# Side-chain substitutions in a minibinder against coenzyme PQQ synthesis protein D

The binder covered a surface of bacterial coenzyme PQQ synthesis protein D that centred on an exposed β-strand edge. On one side lay a hydrophobic pocket between helices, and on the other a sheet face rich in valine and isoleucine, bordered by charged residues. The 79-residue minibinder paired its own strand with that edge, reached the pocket with a loop and laid its third helix across the sheet.

Target sequence: MNPTAVYAKHPDYVQRDVAGECILVPVRRSLKDANSIYVLNETGAALWQRFNGTCTVRDICTAFLEDYDVAPDRLNQDVDILLADLLSIQAIQEVAVAHGPTG

Starting binder sequence: PSSEKRENFEEYLELNEKAPFVMLKIPLDEKKYKELEKKAKKEPLSEAEEKARLILGEAFKIYYEYFEKYEKKEEKENQ

Backbone model:
Amino acid sequence: MNPTAVYAKHPDYVQRDVAGECILVPVRRSLKDANSIYVLNETGAALWQRFNGTCTVRDICTAFLEDYDVAPDRLNQDVDILLADLLSIQAIQEVAVAHGPTG
Amino acid sequence: PSSEKRENFEEYLELNEKAPFVMLKIPLDEKKYKELEKKAKKEPLSEAEEKARLILGEAFKIYYEYFEKYEKKEEKENQ
């Protein structure tokens, strides 16, 4: 993963909390696999919520290490897996970081 | 690899206890939803079956809401 990347939620996914689960419903047929919905567990939903267009992947991982007793290498692997899954269904998209000062 | 399609809610609940991040893909299966509704009238559903019933019910409500919007748009374009 790119730890400085910033991701935002795709606007054509509808999120609902149902029976204690977070569900993601694609509402445009142009989205990949639009005949399915997706369910995230509690920690997956917490990660999903942090794709807000402003936090880097590094920021997100740092916050999770403060809240969860998990080895950093394991967290990085698990975040990579969920990130790839969310990208594959177009539930998130990488935000172009503003062309800020680079030197 | 988490990219494998998982269709069993009992398996989902079990994975949720063992993995930090879980994503389950559920096909929008109206027949399955109706079967769960009918079964619920005859006997108690398992925890997984009840969650599937509630989740599918909400998903169909969302789809019907958005489908209605697209039907109105399509009718306008056909004129």

All structures and changes in binding came from computational prediction, and none was measured experimentally. Each variant was made from the working design, the best sequence up to that point, and compared with it.

## Ser2→Phe + Phe21→Asn

Binder Ser2 hydrogen-bonded to target Asp85, while the binder's loop residue Phe21 filled the pocket lined by target Leu47, Phe64, Leu75 and Leu82. Replacing both left predicted affinity about the same. Phe2 lay against target Tyr38 and Asp85, and Asn21 made only a backbone hydrogen bond to target Asn41. Binder Val22 gained contacts at the pocket, possibly compensating for the missing ring.

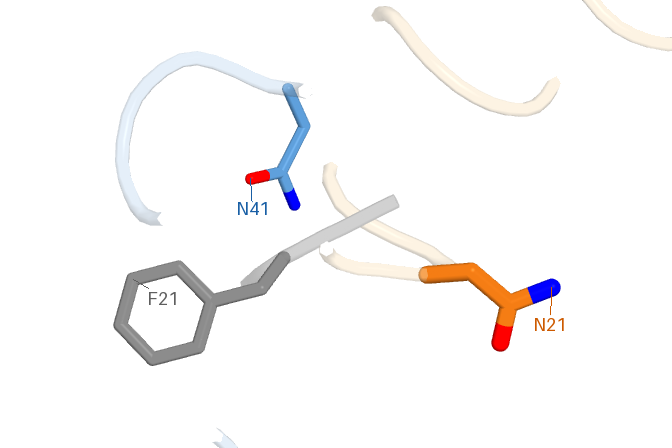
Phe21→Asn near target Asn41, with the old binder laid onto the new pose; old side chains are gray, new ones orange and target residues blue. The close-ups each come from a single predicted structure, whose polar contacts are dashed; some don't hold up in repeat predictions, and the text doesn't count them.

## Ser2→Asn

Here the serine bonded to target Asp85 was replaced alone. Predicted affinity hardly moved. Asn2 only grazed the aspartate, suggesting that this hydrogen bond was dispensable.

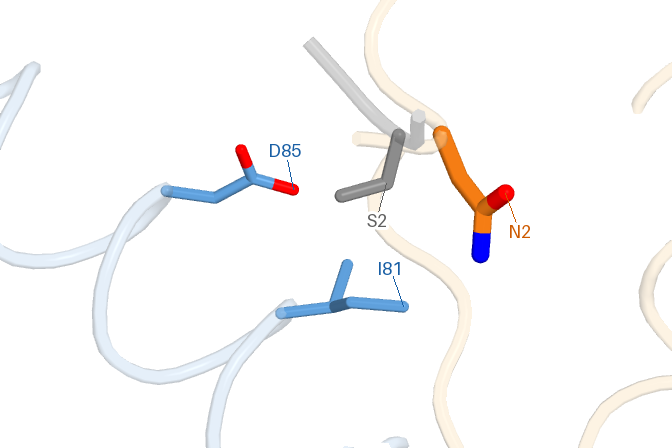
Ser2→Asn beside target Ile81 and Asp85.

## Pro20→Ala + Ile55→Val

The binder's loop residue Pro20 touched target Asp78, and Ile55 in helix 3 contacted target Val18, Glu21, Ile23 and Val39. Trimming both made no appreciable difference to predicted affinity. Ala20 kept the backbone bonds to target Asn41 and Thr43, and Val55 still reached target Val18 and Ile23, which apparently sufficed.

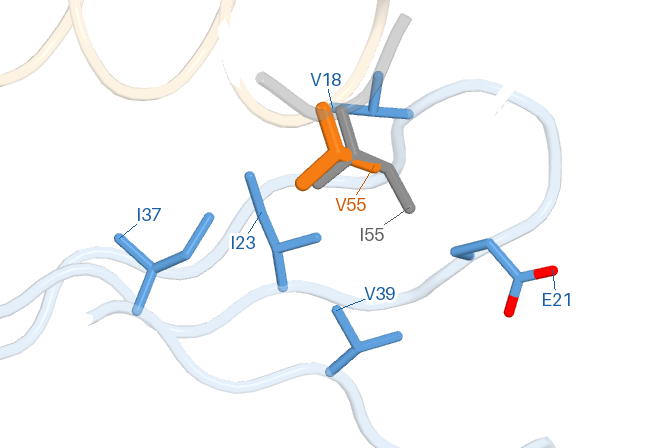
Ile55→Val among target Val18, Glu21, Ile23, Ile37 and Val39.

## Tyr12→Phe + Leu24→Phe

In helix 1, binder Tyr12 hydrogen-bonded to target Glu21 and the backbone of Leu40 and Asn41, while binder Leu24 paired with target Val39 along the strand edge. The variant had similar predicted affinity. Phe12 made no persistent contact, but Phe24 preserved the pairing, presumably because it runs through main-chain atoms.

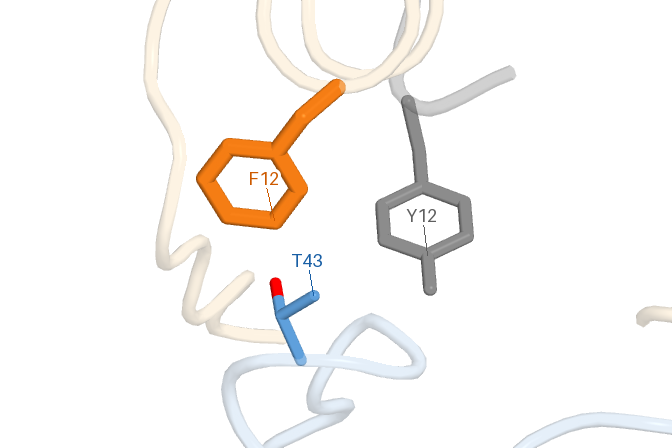
Tyr12→Phe with target Thr43, the old binder superimposed on the new pose.

## Leu24→Phe + Leu54→Arg

The same strand substitution, opposite target Val39, was combined with one at binder Leu54, which rested on target Ala19 from helix 3. Predicted affinity was essentially unchanged. Both contacts survived, the aliphatic stem of arginine probably standing in for leucine.

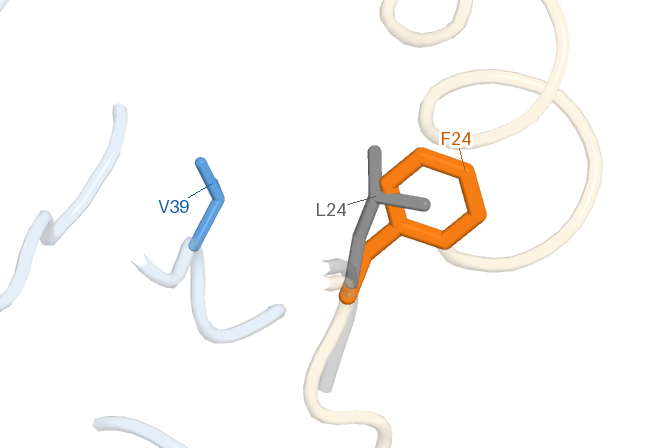
Leu24→Phe opposite target Val39.

## Tyr63→Gln

Binder Tyr63, in helix 3, only brushed target Ala34. With glutamine there, predicted affinity was higher, and this variant became the working design. Gln63 lay against target Val25 and hydrogen-bonded to the backbone of target Pro26 and Ala34. Its flexible amide probably reached main-chain groups that the rigid ring could not satisfy.

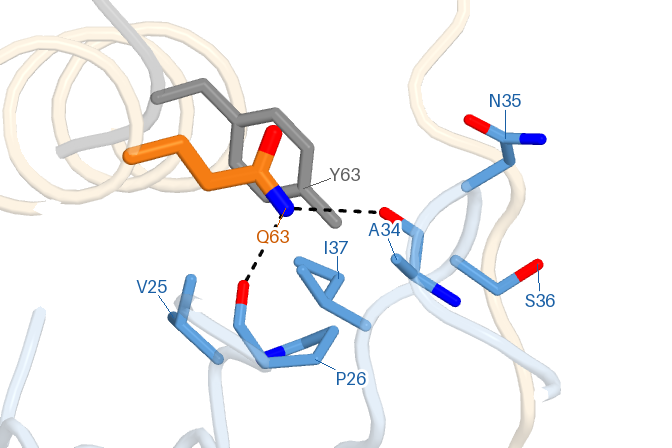
Tyr63→Gln with target Val25, Pro26 and Ala34 to Ile37.

## Tyr12→Met + Leu24→Phe

Binder Tyr12 still bonded to target Glu21 and the Leu40 backbone, and binder Leu24 to the target Val39 backbone. Their replacement neither raised nor lowered predicted affinity appreciably. Met12 touched target Glu21 and Val39 without hydrogen bonds, and the strand stayed paired, again suggesting that the tyrosine hydroxyl mattered little.

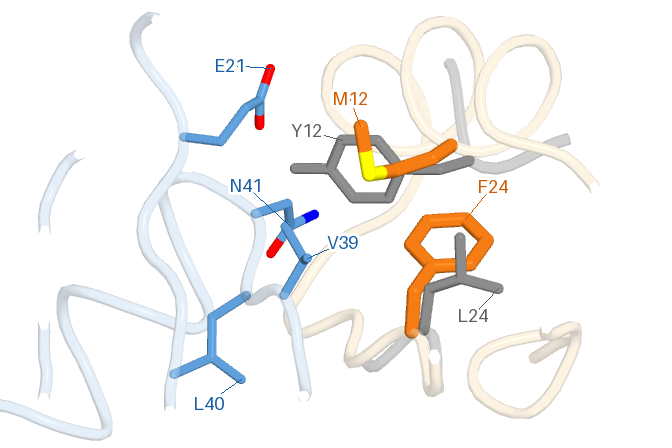
Tyr12→Met + Leu24→Phe with target Glu21, Val39, Leu40 and Asn41.

## Lys51→Asn

From helix 3, binder Lys51 formed a salt bridge with target Glu21. Predicted affinity held steady with asparagine, which gave up the bridge and touched target Ala19. Surface ion pairs often contribute little because water competes for both charges, as may have happened here.

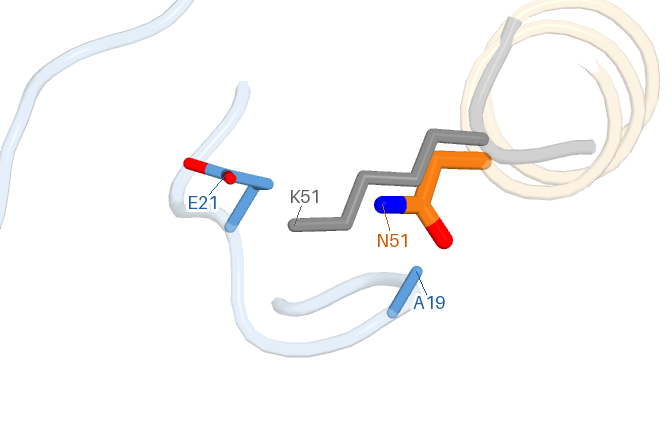
Lys51→Asn near target Ala19 and Glu21.

## Glu4→Phe + Asn16→Ala

Glu4, in the binder's N-terminal loop, had no lasting target contact, whereas Asn16 in helix 1 hydrogen-bonded to target Asn41. The pair gave higher predicted affinity and was carried forward. Phe4 leaned on target Asp85, and Ala16 bonded to Asn41 through its backbone. Replacing a negative charge with a ring beside an acidic helix may have helped, although neither substitution was tested alone.

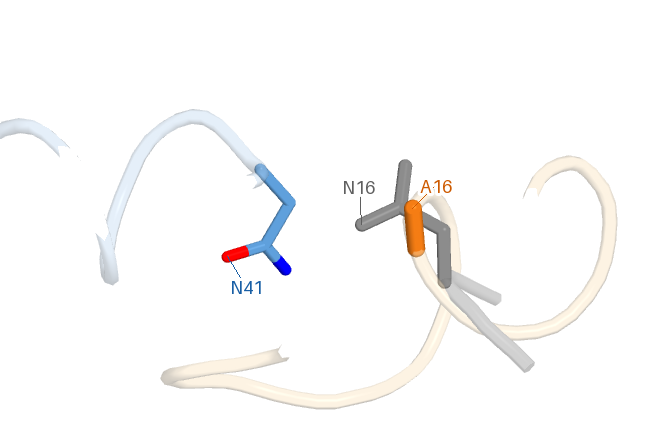
Asn16→Ala beside target Asn41.

## Tyr70→Met

Late in helix 3, binder Tyr70 hydrogen-bonded to target Asp12 and covered target Val27 and Arg28. The methionine variant roughly matched the working design in predicted affinity. Met70 held none of these contacts, so this rim of the interface probably contributed little.

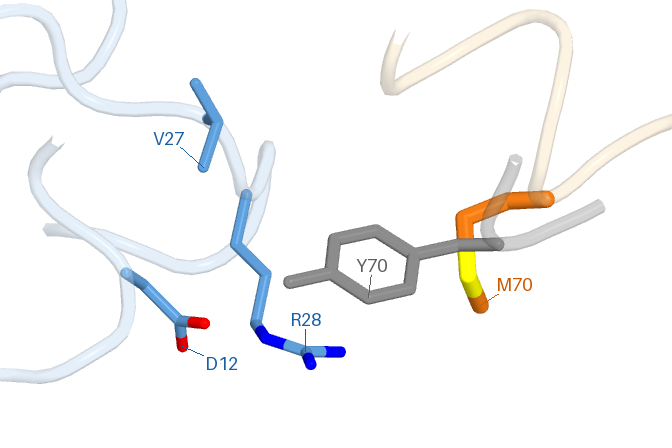
Tyr70→Met with target Asp12, Val27 and Arg28.

## Ala59→Pro

Binder Ala59 faced target Ile37 from the middle of helix 3. Predicted affinity was far lower with proline, even though Pro59 also touched target Ile23 and Val25. Proline lacks the amide hydrogen needed for helical bonding, and it likely strained the helix that spanned the sheet.

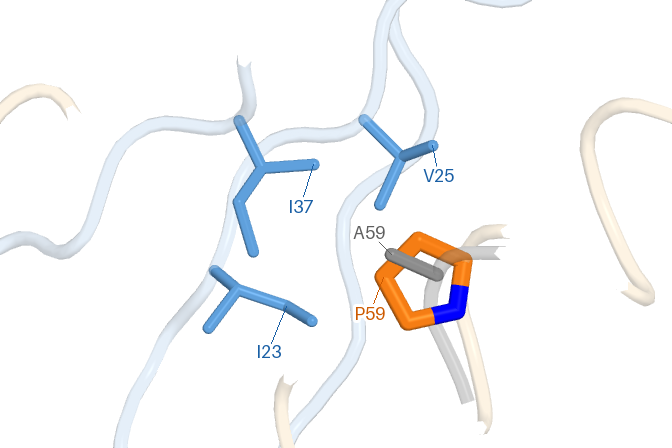
Ala59→Pro against target Ile23, Val25 and Ile37.

## Phe9→Lys

In helix 1, binder Phe9 made only glancing contact with target Glu21. Lysine lowered predicted affinity. Lys9 found no stable partner, and binder Tyr12 lost its contacts with target Val39 and Leu40. Since other variants tolerated losses at Tyr12, the contacts explain this poorly; the ring may have supported the binder's own fold.

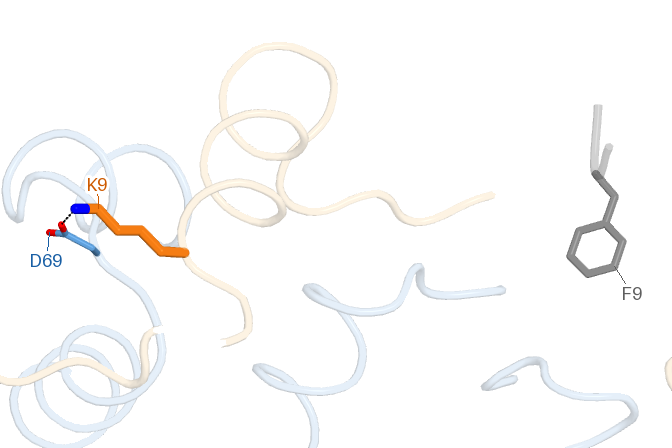
Phe9→Lys with target Asp69, the old binder superimposed on the new pose.

## Leu54→Phe

Binder Leu54 touched only target Ala19. An aromatic replacement brought no clear change in predicted affinity. Phe54 met the same alanine, whose methyl group presumably offered little extra surface to bury.

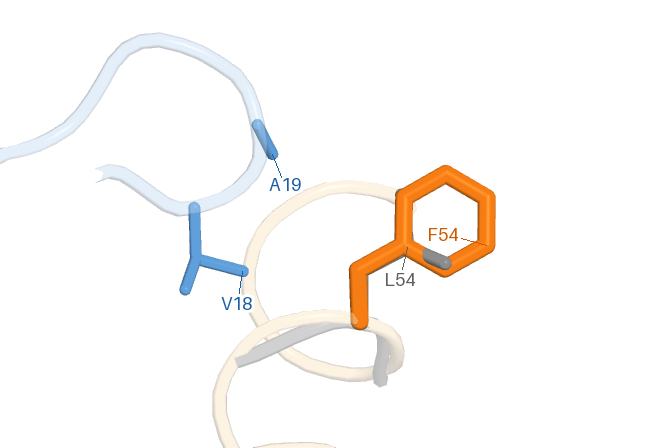
Leu54→Phe near target Val18 and Ala19.

## Leu13→His + Gln63→Val

Binder Leu13 in helix 1 skimmed target Glu21, while binder Gln63 bonded to the backbone of target Pro26 and Ala34. For this pair, predicted affinity was lower. His13 remained marginal to the interface, and Val63, short and nonpolar, lost both hydrogen bonds. That loss is the likelier cause, given the earlier glutamine result, but an effect of the histidine cannot be excluded.

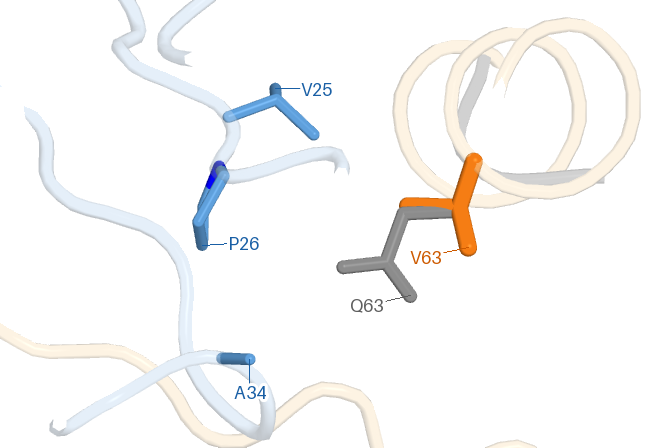
Gln63→Val with target Val25, Pro26 and Ala34.

## Leu54→Tyr

The binder leucine resting on target Ala19 was next exchanged for tyrosine. Predicted affinity stayed level. Tyr54 made the same lone contact, consistent with an exposed position that accepts various large side chains.

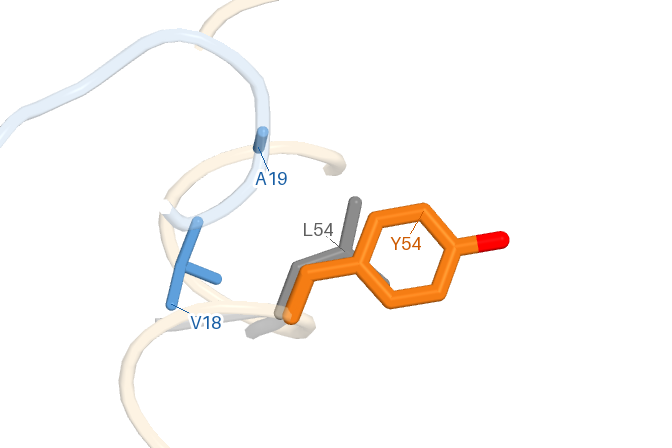
Leu54→Tyr near target Val18 and Ala19.

## Leu24→Tyr + Leu28→Phe

Binder Leu24 and Leu28 made backbone bonds to target Val39 and Asn35, respectively, with Leu28 also lying along target Ser36 and Ile37 from its loop. Little changed in predicted affinity. Both aromatic residues retained these contacts without adding partners, suggesting that their extra bulk went unused.

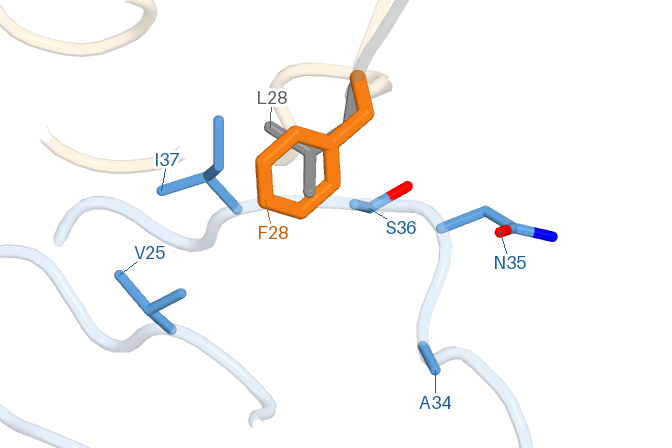
Leu28→Phe with target Val25 and Ala34 to Ile37.

## Glu58→Asp

In helix 3, binder Glu58 lay against target Val18. Shortening it left predicted affinity much as before. Asp58 kept both the charge and the contact, so the extra methylene seemed unnecessary.

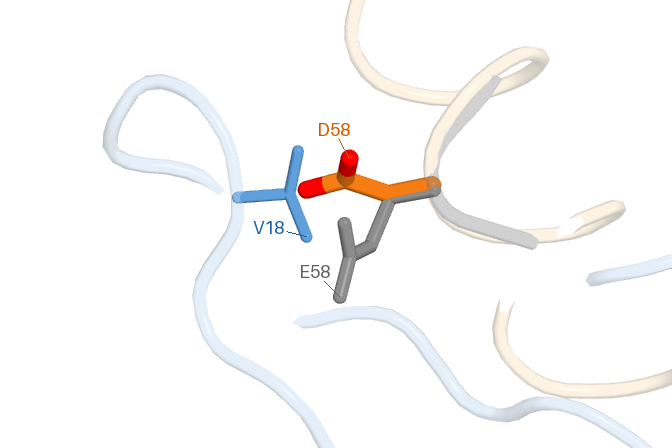
Glu58→Asp beside target Val18.

## Leu28→Met

Binder Leu28, alongside target Asn35, Ser36 and Ile37, was then replaced alone. Methionine gave comparable predicted affinity. It preserved the packing and backbone bond, as might be expected of a flexible hydrophobic residue of similar size.

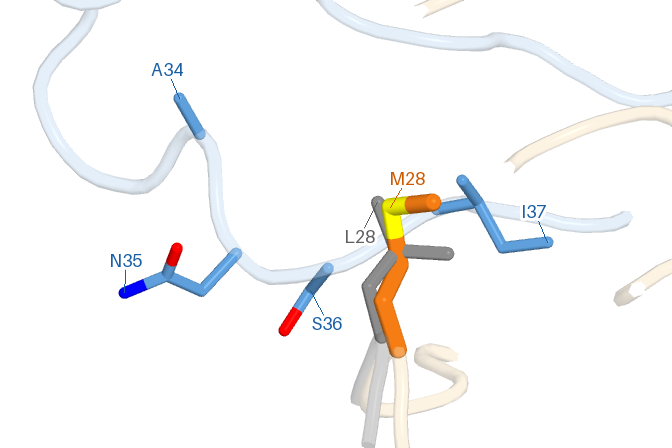
Leu28→Met with target Ala34, Asn35, Ser36 and Ile37.

## Lys5→Ile

Lys5, in the binder's N-terminal loop, had no consistent contact with the target. Predicted affinity was higher with isoleucine, and the substitution was kept. Ile5 settled against target Asp85, and binder Phe4 gained contacts with target Asp78 and Leu82, although binder Met23 lost target Asp85 and Ile89. Two adjacent nonpolar residues probably seated the loop better on the target helix.

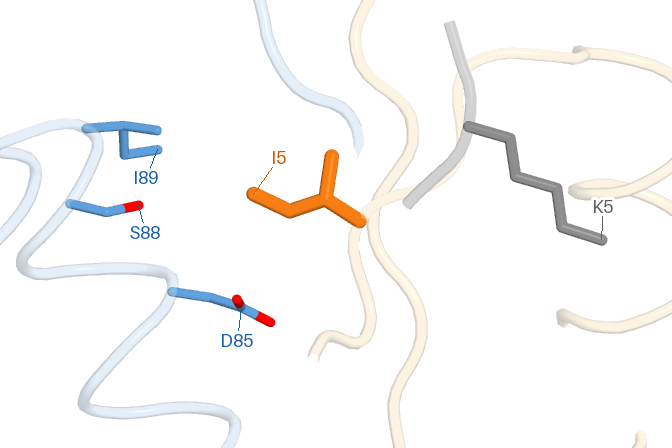
Lys5→Ile with target Asp85, Ser88 and Ile89, the old binder superimposed on the new pose.

## Glu4→Phe + Lys5→Ile + Asn16→Ala + Tyr63→Gln

The best design overall carried these four substitutions. Its interface was modelled with confidence, and its predicted affinity was far higher than that of the starting binder.

Final binder sequence: PSSFIRENFEEYLELAEKAPFVMLKIPLDEKKYKELEKKAKKEPLSEAEEKARLILGEAFKIQYEYFEKYEKKEEKENQ

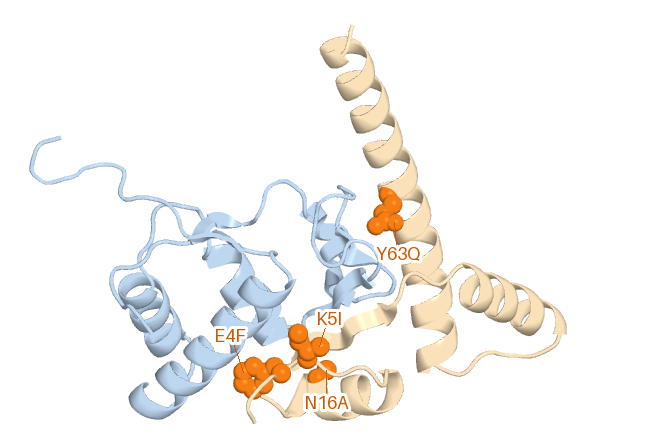
The final complex, with the target pale blue, the binder pale orange and side chains that differ from the start as orange spheres.

The predictions favored a binder whose residues 22, 24, 26 and 28 paired through their backbones with target Asn41, Val39, Ile37 and Asn35. Nonpolar side chains flanked this pairing, with binder Phe21 and Met23 toward the target's helices and binder Ile26, Ile55 and Ile62 on its sheet. Their roles were inferred mainly from the modelled contacts, since several were never varied and Phe21 was replaced without cost in one double variant.

The clearest preferences were for glutamine at binder position 63, where an amide could bond to the target backbone, and isoleucine at position 5, against the target helix. Phenylalanine at 4 and alanine at 16 were favored as a pair. Larger side chains at 24, 28 and 54 brought no predicted benefit, and the polar contacts at 2, 12, 51 and 70 appeared expendable. The predictions disfavored lysine in place of Phe9, valine at 63 together with histidine at 13, and above all proline at 59, within the helix that crosses the target's sheet.